Target, non-specific lipid-transfer protein-like 1 from Caenorhabditis elegans: MAFKSDVIFEEIKERIATDKEMVKKVGTSFRMTIAGADGKTKVWTIDAKSDTPYVGDDSSRPVEIEINIKDSDFIAIAAGKMKPDQAFMQGKMKLKGNIAKAMKLRTILDPKMLKAKL

Starting nanobody, numbered sequentially along its chain: EVQLVESGGGLVQPGGSLTLSCAASGFTSPSPIVAWYRQAPGKKRELVAGISLDGSTTYMDSVKGRFTISRDNAKNSVYLQMNSLRAEDTAVYYCARAERDEDTGEYYFHWGQGTLVTVSS

Structure prediction before any mutation:
């Protein structure tokens, strides 16, 4: 079963390769575990901290922030329907690591930068 | 011996006001997020308002403009000013404080006991 968030992660991959200002602004690294409607999960790594920025499935890379979230809730954040801190307060996003750094998700998931894929 | 103590609940007429207080003690550091939740009979607990350590706030839509959350870090306290109260605001209100589990690194909420707010003629 395909995850709807896959297109969002592919766009983030393109941006991390071409937008050095976004990489600087984010300045941290995430492991995103996305839960599908059928209970299956997919794991993405976003590394905007190291000298070699990366988005992909390499789970061996160390990260500062671990996030667990449903595919549908991730899409709601990317669409601008829900803020990341609201998602945390409502129990929709589980978080390991520094909360302030985790909120850099707002920069990565800016709806204005992602509109073409939603 | 960590404690969250809510106060300020009670019976109030529609259109009235109440101030809820949440005093924290025994915690070693300020929480990055403190929030008020409520649970009406037969309903799931829902977020009402949250405030971060830097003062940023979040409100549910139905309380925007009527409720104000504030934080006094020196007193380790969080407040919820509730104005223009309606019957639908009747619920047990809970203070919750985000804490980090030292073993797992995951954040969880530590909950208070709740204070009852009844809005009735």

All structures and changes in binding here are computed predictions, unconfirmed by measurement.

Q: Could I51Y, T57Q and Y107F cost the binder some of its grip?

A: Yes, the predicted grip loosens, so the starting design remains the reference, the best so far. In CDR3, Y107 lies against target F88, L95 and I99, while I51 and T57 in CDR2 only graze the target. The mutant cannot be placed reliably, so no single mutation can be blamed.

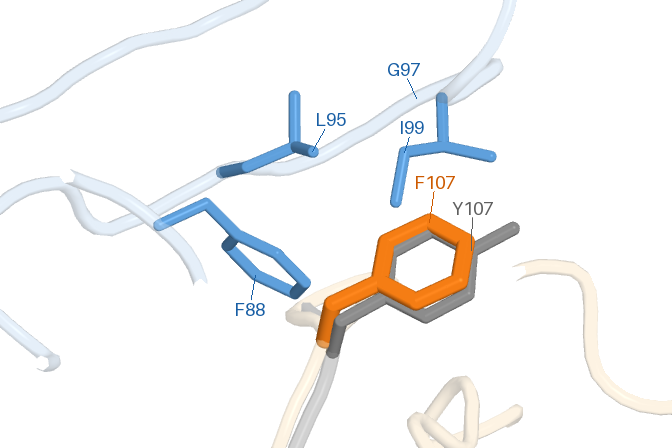
Y107F, with the old side chain gray, the new one orange, and target F88, L95, G97 and I99 blue. Here and below, any dashes link polar atoms that lie close in one sampled model; the description keeps to bonds found in a majority of the models.

Q: I would appreciate your view: do I33L, T104E and G105Q make the binder stick better?

A: No, predicted binding is far worse. I33 in CDR1 meets the hydrophobic target residues F88, M89 and I99, while T104 and G105 are peripheral. Leucine's different branching might fit less well, but there is no dependable model to check.

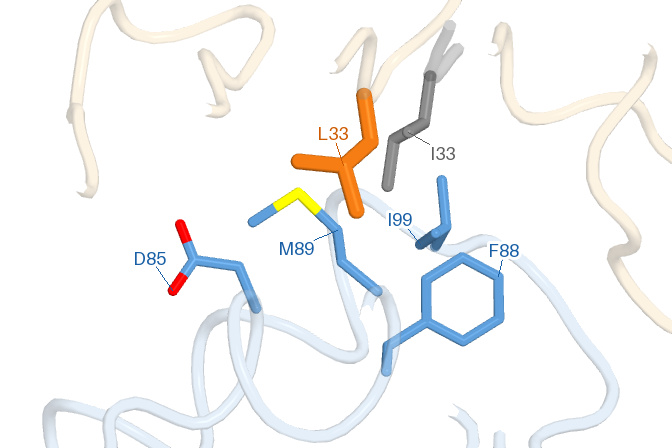
I33L beside target D85, F88, M89 and I99.

Q: If T57D, A98F and F109M were the only differences from the reference, would binding remain the same?

A: Yes, it is predicted to stay about the same, and the reference stands. In CDR3, F98 keeps alanine's contact with target F88 and reaches I99, whereas M109 loses phenylalanine's contact with target M89. D57 makes no lasting contact. The binder shifts, and gains may offset losses.

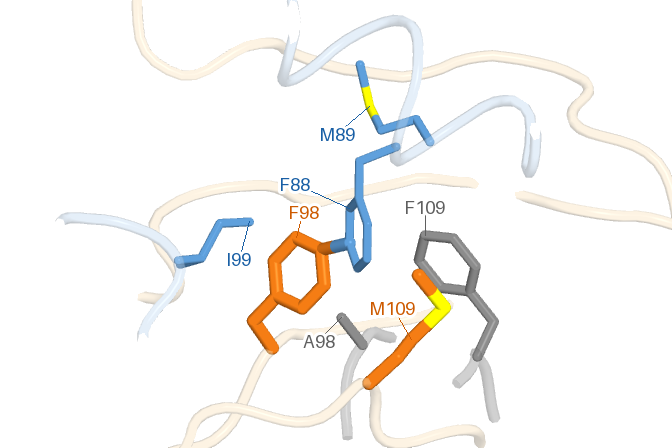
A98F and F109M with target F88, M89 and I99.

Q: Does binding survive T104Y and G105D intact?

A: No, it is predicted to weaken. Both original CDR3 residues merely brush the target around K96. Losing glycine could restrict the loop, though the mutant's placement is too uncertain to tell.

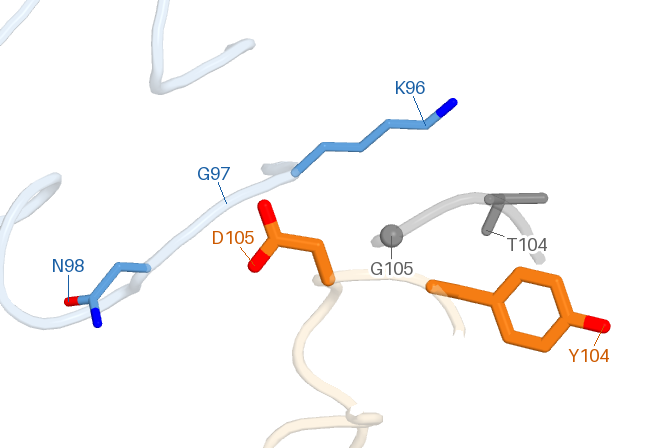
T104Y and G105D near target K96, G97 and N98.

Q: Would S29Y and I33M make the binder better?

A: Probably not; the prediction looks worse. S29 in CDR1 has no stable contact, whereas I33 sits on the target's hydrophobic patch. Methionine is also hydrophobic, and without a reliable complex the decline goes unexplained.

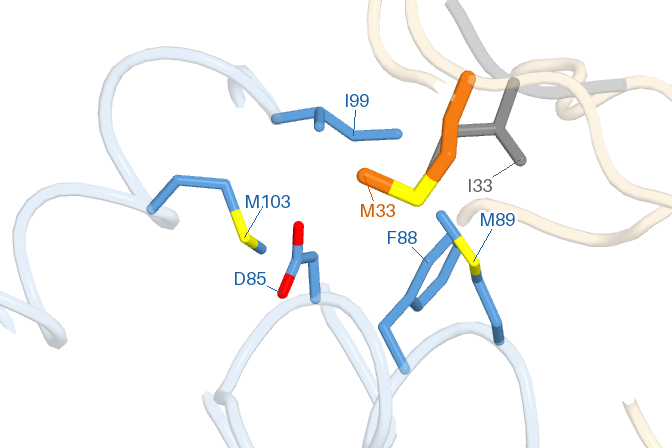
I33M with target D85, F88, M89, I99 and M103.

Q: Where does the design with I33M, D54S and A98L stand relative to the reference?

A: Far behind in predicted binding. I33 and A98 both touch target F88, while D54 has no steady partner. Reshaping two side chains that share a contact might disturb packing, but no trustworthy arrangement emerges.

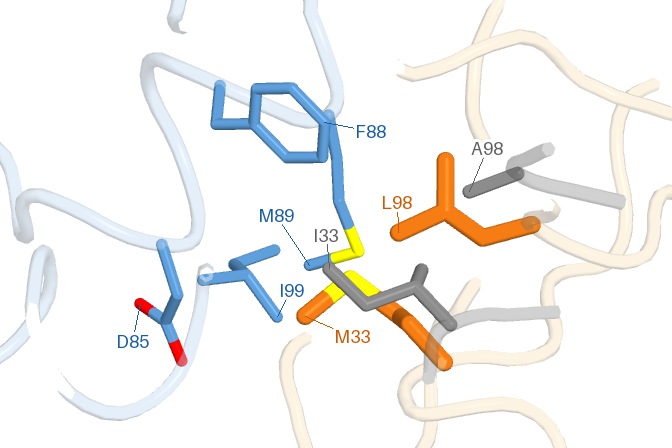
I33M and A98L beside target D85, F88, M89 and I99.

Q: Could T104Q, G105E and Y107H loosen the binder's hold?

A: Yes, the modelled hold loosens. Of the three original residues, only Y107 engages closely, adding a backbone hydrogen bond with target L95 to its hydrophobic contacts. Histidine is smaller and more polar, but the new contacts are unresolved and the cause stays open.

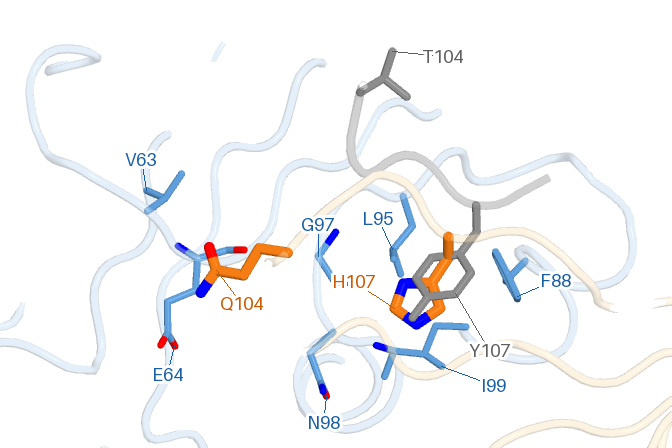
Y107H and T104Q with target residues including F88, L95, G97 and I99.

Q: In your view, do G50F, A98I and Y107L help the binder stick?

A: No, predicted binding stays roughly where it was, and none is kept. G50 scarcely reaches target M89, whereas F50 covers target D85, Q86 and M89. I98 also gains target M89. L107 retains tyrosine's hydrophobic partners but loses the backbone bond to target L95, which may help cancel the added packing.

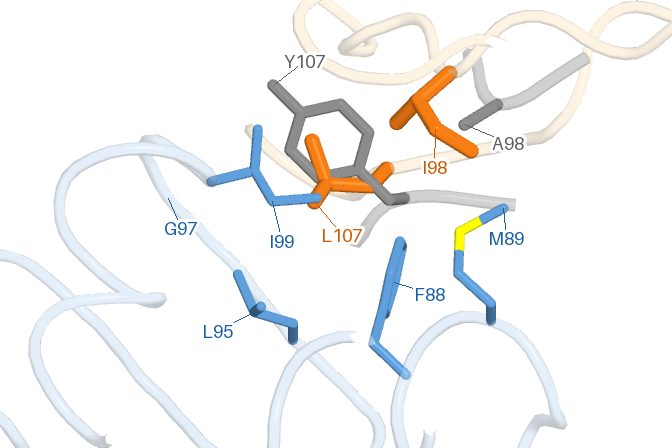
Y107L and A98I among target F88, M89, L95, G97 and I99.

Q: If only S52L and R100E were introduced, would binding remain the same?

A: No, it is expected to increase slightly, and this design becomes the reference. In CDR2, L52 rests against target D85, where serine had no steady contact. Position 100 stays unengaged. Leucine's longer reach may help, although the charge reversal could also contribute.

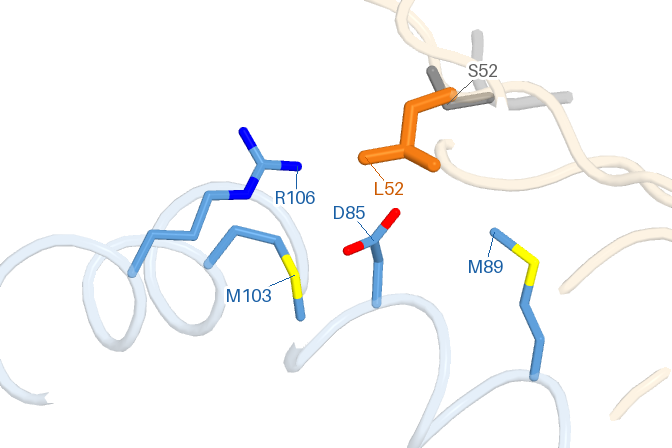
S52L near target D85, M89, M103 and R106.

Q: Does binding come through I51Y, L52Q and F109Y intact?

A: No, it weakens greatly in the prediction. Glutamine replaces the leucine touching target D85, and tyrosine adds a hydroxyl to the ring lying on target F88 and M89. Extra polarity, or bulk at binder position 51, may be unwelcome, but the new geometry is uncertain.

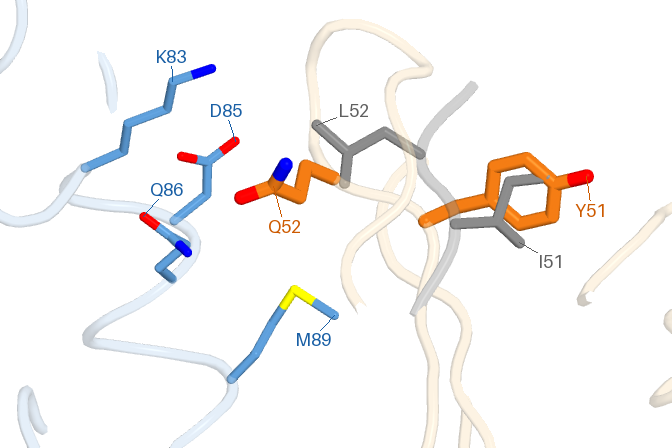
L52Q and I51Y with target K83, D85, Q86 and M89, the old binder overlaid on the new pose.

Q: Would I33Q, A98Y and T104W improve the binder?

A: Probably not; predicted binding looks far worse. In the reference, I33 and A98 meet the hydrophobic patch, and T104 makes a backbone hydrogen bond to target K96. A polar amide and two large rings could disrupt this fit, though no convincing complex shows how.

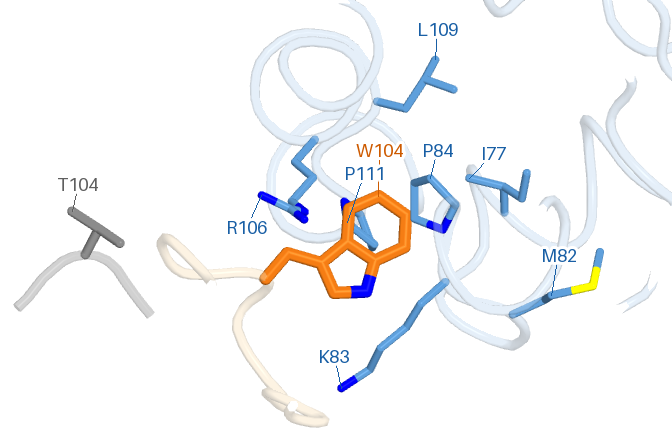
T104W with target residues including M82, P84 and R106, the old binder overlaid on the new pose.

Q: Would you tell me where I33M, E100Y and F109Q leave the binder?

A: Behind the reference in computed binding. E100 has no regular partner, but I33 and F109 both cover target F88 and M89. Trading an aromatic ring for polar glutamine plausibly costs packing, although the mutant's contacts cannot be assigned.

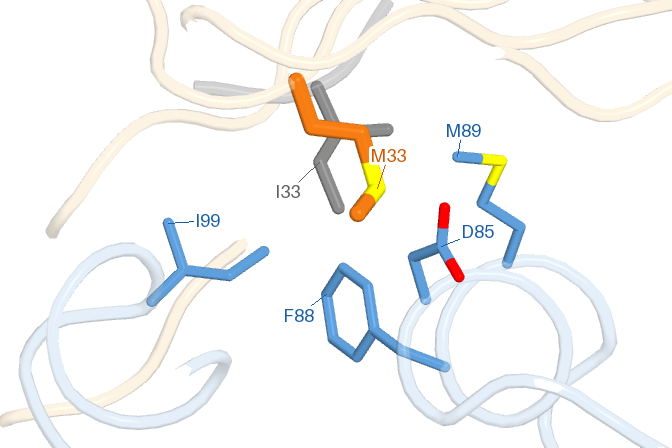
I33M alongside target D85, F88, M89 and I99.

Q: Could S29Y, I33M and Y108K cost the binder some grip?

A: No, the predicted grip tightens, making this the reference. M33 keeps target F88 and M89 but loses I99. Binder L47, T58 and Y59 gain contacts at target D85 and Q86, while L52 leaves target D85 and D54 loses its salt bridge to target R106. Positions 29 and 108 make no steady contact before or after. Since S29Y with I33M fared worse earlier, Y108K or the changed background may matter indirectly.

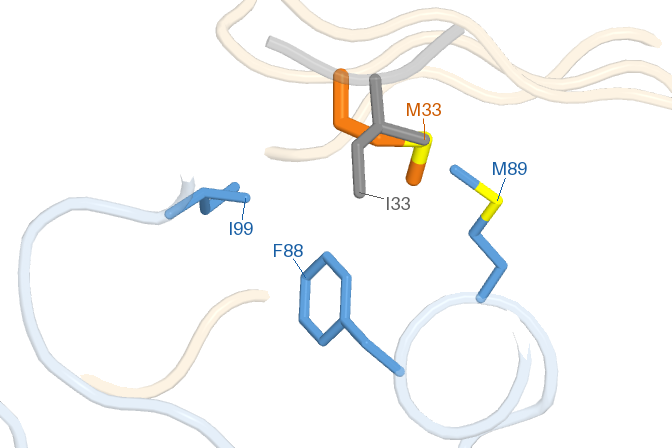
I33M with target F88, M89 and I99.

Q: What is your view of M33I, D103S and K108Y: do they make the binder stick better?

A: No, modelled binding is far worse. I33 regains target I99, and the salt bridge to target R106 returns, while binder L47 and T58 lose contacts at target Q86 and D85. Positions 103 and 108 remain unengaged, so the contacts hardly explain so large a drop.

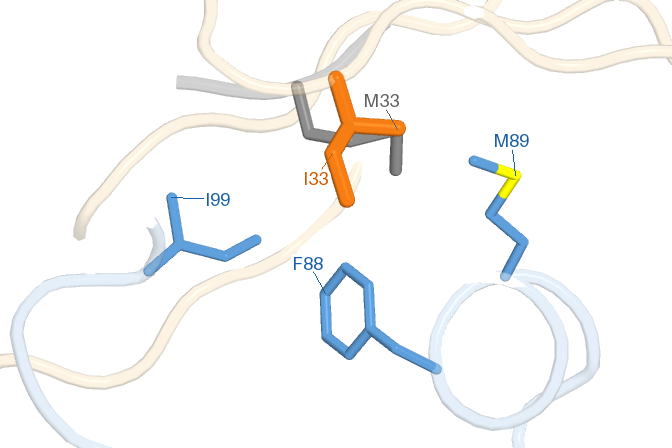
M33I with target F88, M89 and I99.

Q: If M33I, D103S and Y107N were the only differences from the reference, would binding stay the same?

A: No, it is predicted to increase, and all three are kept. Y107 hydrogen-bonds to the backbone of target G97. N107 preserves that bond and the contacts with target F88 and I99, and exchanges packing on target L95 for hydrogen bonds to its backbone. I33 again reaches target I99, and binder D54 and S56 engage target R106. The previous design shares M33I and D103S, so the gap between them points to N107, the retained K108, or both.

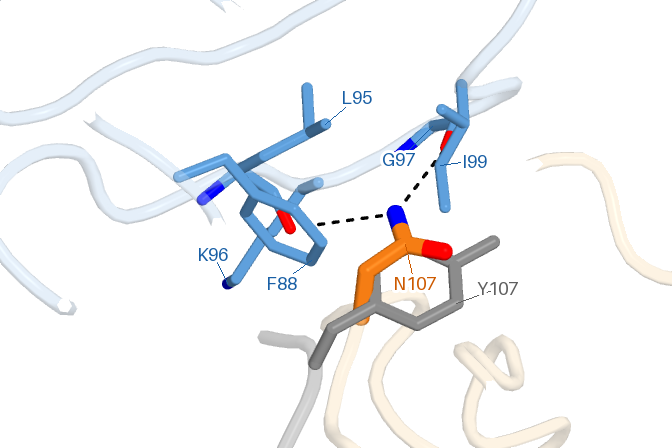
Y107N beside target F88, L95, K96, G97 and I99.

The best design overall carries S29Y, S52L, R100E, D103S, Y107N and Y108K. It is predicted to bind far better than the start, with moderate confidence in its interface.

Its sequence: EVQLVESGGGLVQPGGSLTLSCAASGFTYPSPIVAWYRQAPGKKRELVAGILLDGSTTYMDSVKGRFTISRDNAKNSVYLQMNSLRAEDTAVYYCARAEEDESTGENKFHWGQGTLVTVSS

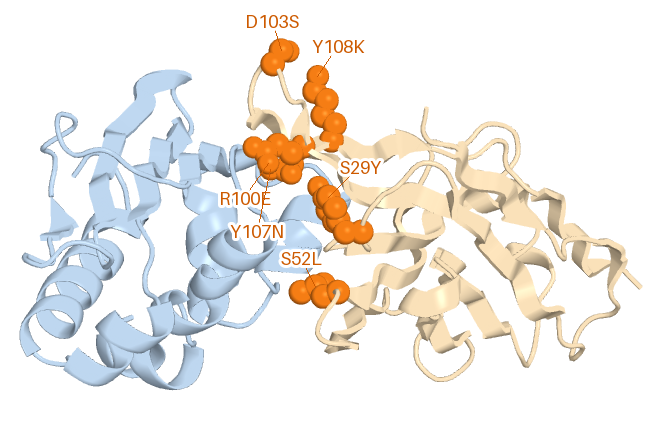
The final complex, with the target pale blue, the binder pale orange and side chains that differ from the start as orange spheres.

The predictions favor hydrophobic cover for target F88, M89 and I99, supplied by binder P32, I33, L47, A98 and F109. Beside that patch, they favor hydrogen bonds to the backbone of target L95 and G97, which a compact asparagine at 107 provides. In CDR2, the preferred design sets L52 against target D85 and M103, polar T58 against target K83 and D85, and acidic D54 and polar S56 against target R106. Lysine at 108 accompanies both clear gains despite making no steady contact.

Designs with extra bulk at 98 bring no predicted gain. Those with more polar side chains at 33 or 109, tyrosine at 51, or larger residues at 104 and 105 fare worse and look best avoided. Because every design combines mutations, these preferences for single positions remain inferences.